A greasy protruding loop beside a helix bearing positive charges posed the chemical problem at this site on bacterial carbon monoxide dehydrogenase subunit G (CoxG). A binder had to cover nonpolar surface while accommodating the charged side chains along its edge.

Target sequence: MEIEKTLAFAAPPTRIWALLLDPEVMGGCVPGMQSIEVVSPTEYKALMAVKIAFVSAKFRLRTTILEQRAPCYLRCEGTGEDASVASSLKQQSEMFLTEQADGGTQLRVKVRVDVLGRLGSFGLSIMKTKADRMWDEFGQKLADRIESQQATPVEPVAPETAPTPPALPLAEPGAVQPGLPERPSSAIGAEAAPLRSEKIGWGPRLLRALAKHGAPIGERHIRIELVRNGATVTVHLPMEAAGECAALLRDCLRATTKESA

Starting nanobody (VHH): QVQLVESGGGVVQAGGSLRLSCAASGSSFRILGMAWYRQAPGNVRRLVAAIHYIFDRTNYEDSVRGRFTISRDNAENTVSLQMNSLKPEDTAIYYCNVQYYDEEDEEIGDSWGQGTQVTVSS

All structures and effects on binding described here were computed, and none was measured in a laboratory. Numbering is sequential along each chain and follows no antibody scheme.

The target's loop carried A53 and F54, with V55 just beyond, and its helical face ran from R118 to R133. Each step mutated the parent, meaning the best nanobody so far.

## Step 1: L32G

Binder L32, in CDR1, lay against target A53 and F122. The L32G variant's predicted affinity sank below the parent's. No reliable binding pose emerged, probably because glycine left no side chain to bridge loop and helix.

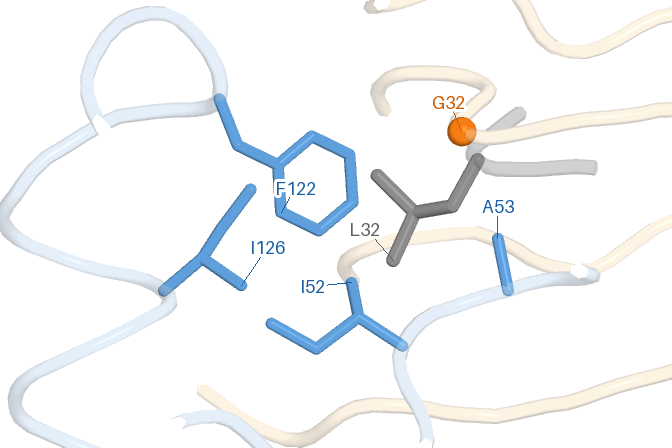
L32G is shown with the old side chain in gray, the new residue in orange, and target I52, A53, F122 and I126 in blue. In every panel, a dashed line is a polar contact in that particular model; the text counts only contacts that most of the models share.

## Step 2: I54L

Binder I54, in CDR2, touched target S121 and F122. Once I54L was made, the modelled interaction remained about as strong, and the parent was kept. Leucine retained only F122, and binder H52 lost its hydrogen bond to the target's A53 backbone. Neither lost contact seemed essential.

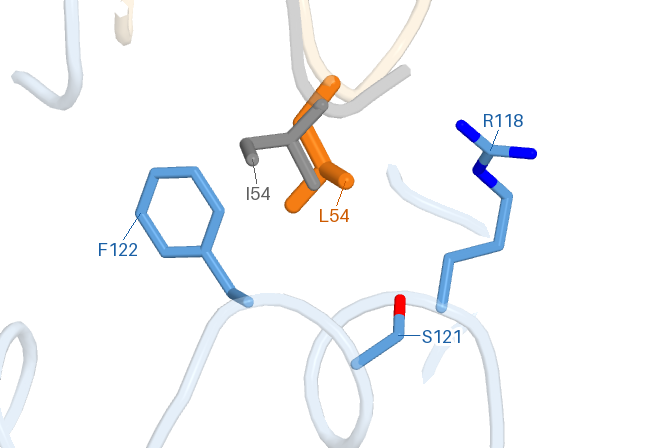
I54L is shown beside target R118, S121 and F122.

## Step 3: Y101A

Binder Y101, in CDR3, rested on target S125, I126 and T129. Under Y101A, computed affinity moved downward. The variant could not be placed with confidence, suggesting that a methyl group covered too little of the helix.

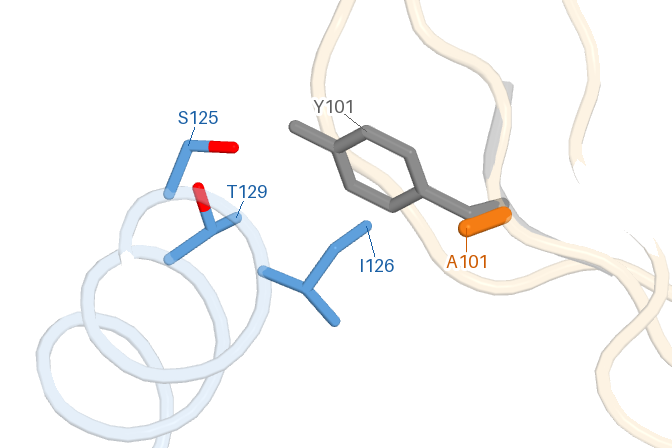
Y101A is shown beside target S125, I126 and T129.

## Step 4: Y101D

Y101D put aspartate in place of the same ring over target S125, I126 and T129. This binder was predicted to bind more weakly than the parent. Its pose was uncertain too. Both replacements removed a broad aromatic surface, the likeliest shared cause.

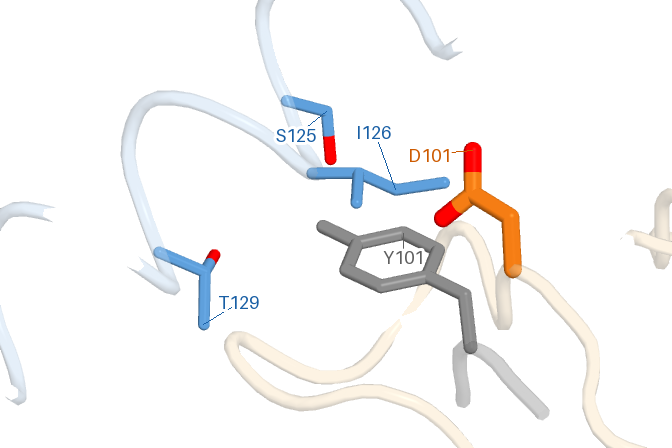
Y101D is shown facing target S125, I126 and T129.

## Step 5: G33S and F55I

Binder G33, in CDR1, grazed target A53 and F54. Binder F55, in CDR2, contacted target V55, V85, R118, L119 and F122, and its backbone hydrogen-bonded to R118. Together, G33S and F55I were predicted to reduce affinity. No dependable pose resulted. Serine may have crowded the loop, or isoleucine may have fitted poorly, but neither was tested alone.

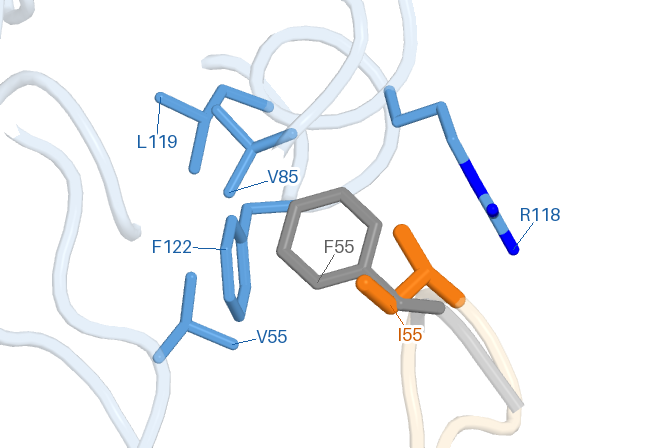
F55I, overlaid on the parent's pose, is shown with target V55, V85, R118, L119 and F122.

## Step 6: M34F

Binder M34, in CDR1, only brushed target F54. The M34F variant's expected affinity stayed about level with that of the parent, which was retained. Phenylalanine made equally marginal contact, so its bulk apparently added little. Binder H52 again lost its bond to target A53.

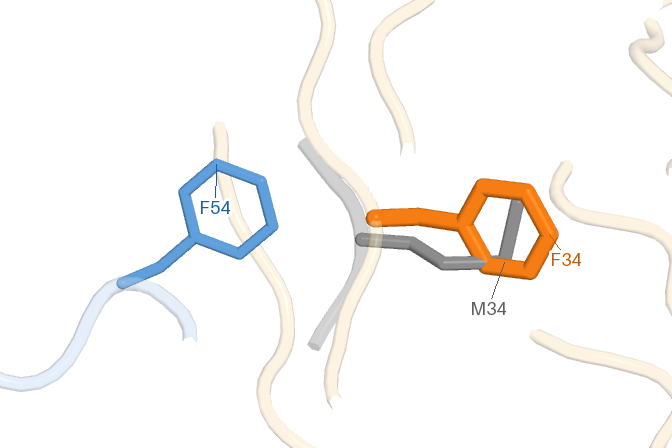
M34F is shown near target F54.

## Step 7: L32E

L32E introduced a charge where the binder's leucine met target A53 and F122. The mutation undermined the predicted interaction, and no clear pose remained. Taken with the glycine result, this suggested that the patch needed nonpolar bulk.

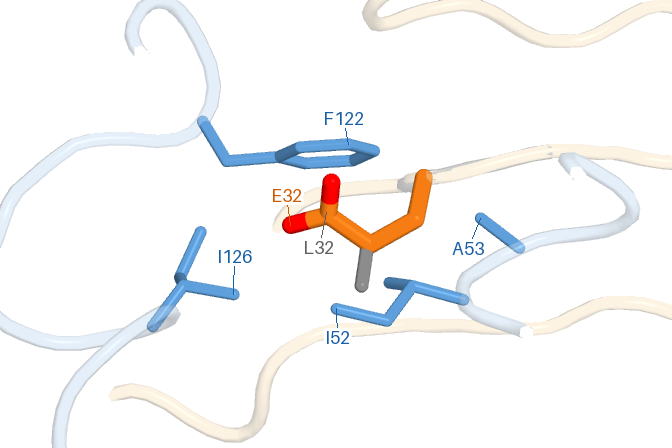
L32E, overlaid on the parent's pose, is shown with target I52, A53, F122 and I126.

## Step 8: F55D

F55D replaced the binder ring lying among target V55, V85, R118, L119 and F122 with a small acid. Predicted affinity moved upward, and this variant became the parent.

D55 gave up most of that packing but formed a salt bridge with target R118. Binder H52 gained a hydrogen bond to R118 while losing the one to target A53, and binder I54 and R57 also settled against R118. Pairing with the arginine apparently outweighed the lost nonpolar contact.

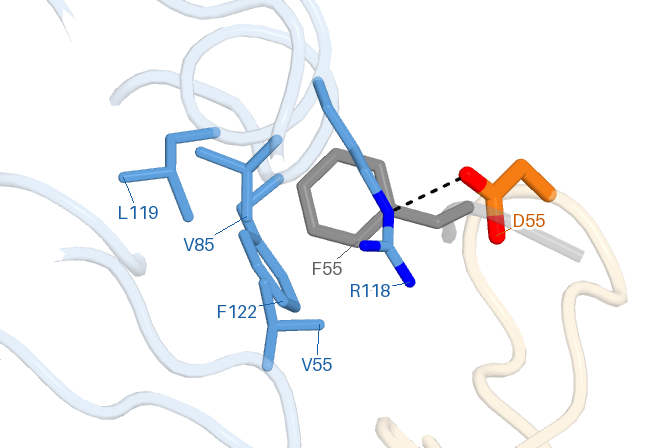
F55D is shown with target V55, V85, R118, L119 and F122.

## Step 9: N97G

Binder N97, in CDR3, scarcely reached target F54. With N97G, the binder was expected to bind more weakly than the parent. Glycine still skimmed F54, but the pose shifted. Binder A50 and H52 lost their hold on F54, while H52 gained contact with target A53 and the binder's I108 backbone bonded to target R133. Asparagine may therefore have supported the interface indirectly.

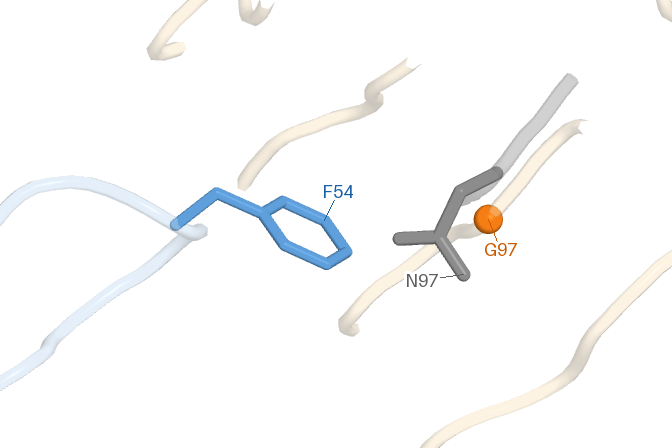
N97G is shown near target F54.

## Step 10: I108V

Binder I108, in CDR3, leaned on target T129 and K130. I108V was predicted to be strongly affinity-reducing. The complex had no trustworthy pose, although valine is only one carbon smaller. The shorter side chain may have failed to reach the helix.

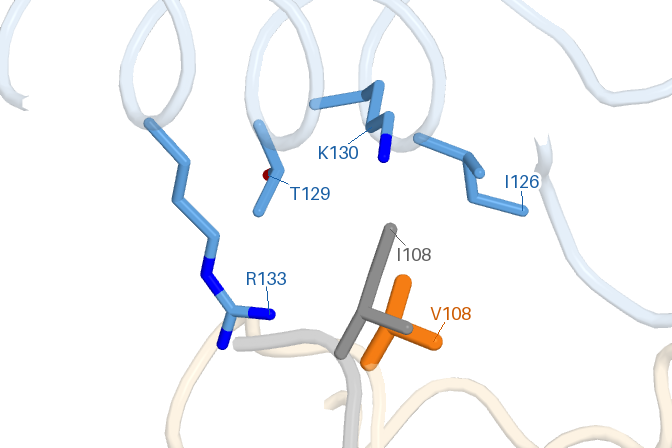
I108V is shown with target I126, T129, K130 and R133.

## Step 11: I31V and I108L

Binder I31, in CDR1, had no consistent target contact, whereas I108 touched target T129 and K130. With I31V and I108L, computed affinity rose above the parent's, and both were carried forward.

V31 likewise made no lasting contact. L108 kept the packing and added a backbone hydrogen bond to target R133, while binder Q99 lost its bond to the target's A53 backbone. The contacts hinted at leucine, but this step could not separate the two mutations.

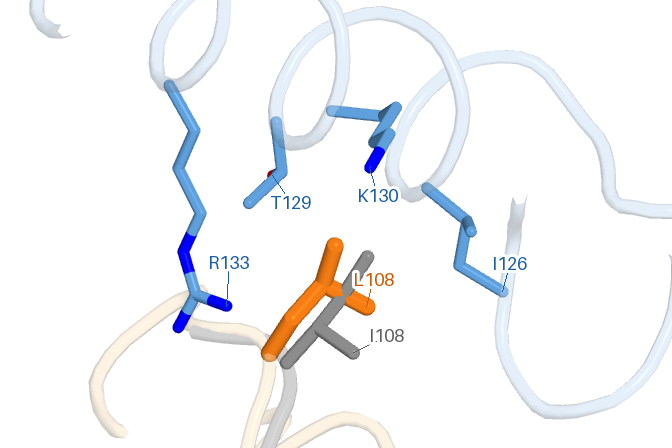
I108L is shown with target I126, T129, K130 and R133.

## Step 12: L108V

Binder L108 sat against target T129 and K130, with its backbone bonded to R133. Once L108V was made, the modelled interaction was severely weakened. Valine again gave no credible pose, reinforcing the inference that it was too short.

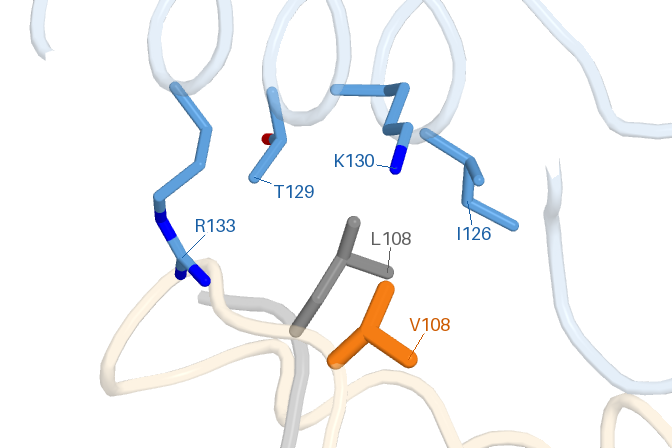
L108V is shown with target I126, T129, K130 and R133.

## Step 13: E107D and L108I

E107D shortened the CDR3 acid paired with target R133, and L108I restored isoleucine against target T129 and K130. Under these mutations, predicted affinity fell.

D107 kept the salt bridge, and I108 kept leucine's contacts while adding target I126. Binder Q99 regained its bond to target A53, but binder Y101 lost target T129. These contacts did not clearly explain the decline, and neither mutation could be blamed alone.

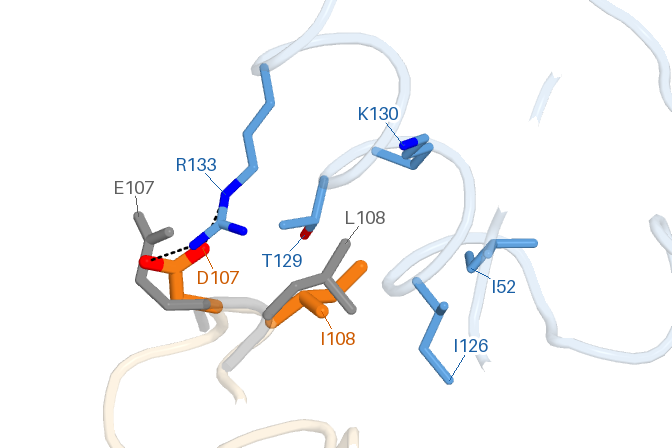
E107D and L108I are shown with target I52, I126, T129, K130 and R133.

## Step 14: R57S

Binder R57, in CDR2, lay against target R118 despite their like charges. The R57S binder was computed to bind more weakly than the parent. Serine hydrogen-bonded to R118, but binder I54 traded R118 for target S121, and binder Y101 lost target S125. The long arginine's packing may have been worth more than relief from repulsion.

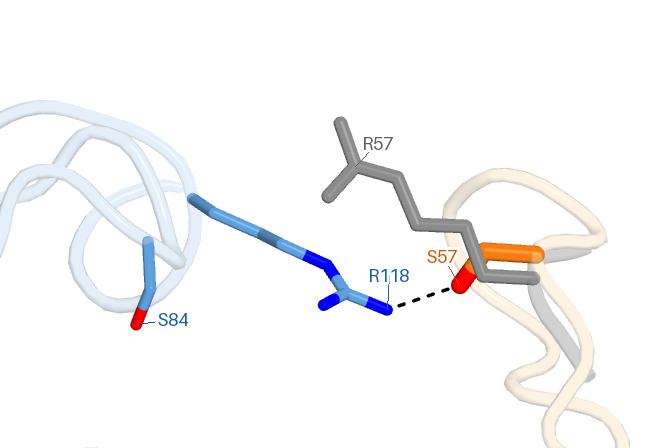
R57S is shown with target S84 and R118.

## Step 15: L108Y

L108Y placed a ring where the binder's leucine met target T129, K130 and R133. The prediction classed it as affinity-reducing.

Tyrosine touched target I52, I126, T129, K130 and R133 and hydrogen-bonded to the I126 backbone. Binder L32 and Y101 gained contacts too, but the binder's framework residue Y37 lost target F54. The extra bulk may have eased the nanobody away from the loop, so more contacts did not ensure a better fit.

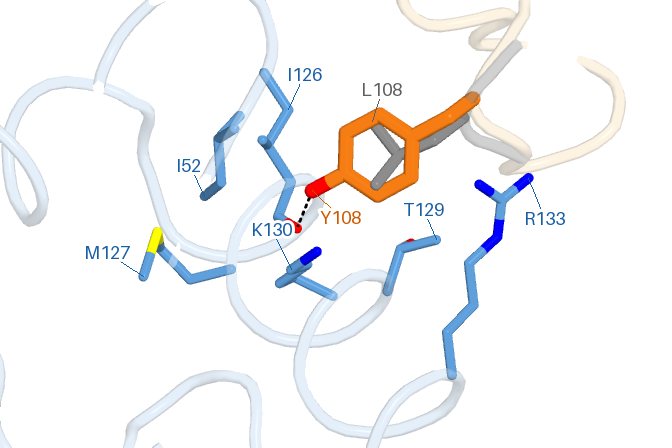
L108Y is shown with target I52, I126, M127, T129, K130 and R133.

## Step 16: H52V

Binder H52, in CDR2, contacted target F54 and V55 and hydrogen-bonded to the F54 backbone and to target R118. The H52V variant's predicted affinity rose above the parent's, and the mutation was kept.

Valine preserved the packing without either hydrogen bond. Binder I54 regained target S121, while binder L108 lost its backbone bond to target R133. A compact nonpolar group plausibly suited this greasy surface because it cost less to strip of water than histidine.

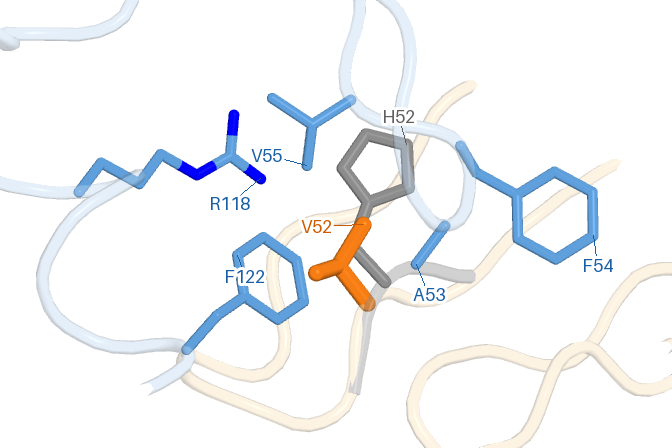
H52V is shown with target A53, F54, V55, R118 and F122.

## The resulting design

The best design carried I31V, H52V, F55D and I108L. It was predicted to bind far better than the start, with a confidently modelled interface.

Final sequence: QVQLVESGGGVVQAGGSLRLSCAASGSSFRVLGMAWYRQAPGNVRRLVAAIVYIDDRTNYEDSVRGRFTISRDNAENTVSLQMNSLKPEDTAIYYCNVQYYDEEDEELGDSWGQGTQVTVSS

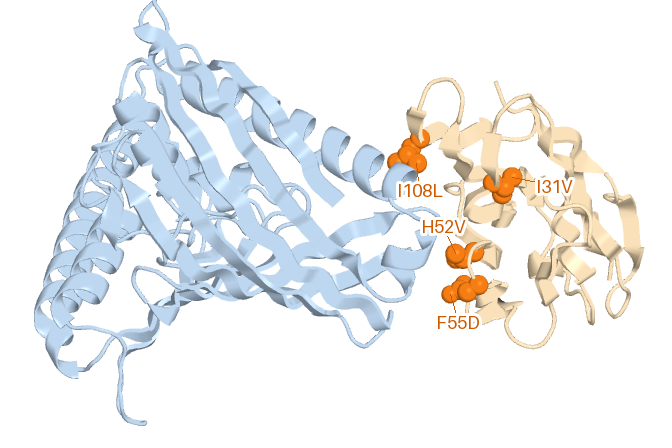
The whole final complex is shown with the target in pale blue, the binder in pale orange and the mutated side chains as orange spheres.

## What the target asked of a binder

The predictions favored a largely nonpolar seat for target F54, formed by binder A35, Y37, A50 and V52, with binder N59 and Q99 hydrogen-bonding to the loop's backbone. Along the helix, they favored leucine at binder position 32 against target F122 and I126, and tyrosine at 101 over target I126 and T129. Position 108 did best with a medium aliphatic side chain, leucine in the final design, against target T129 and K130.

At the charged ends of the site, the favored design paired binder D55 with target R118 and binder E107 with target R133, while retaining binder R57 beside R118. The predictions disfavored tiny or acidic residues at binder positions 32 and 101, glycine at 97, serine at 57, and tyrosine or especially valine at 108.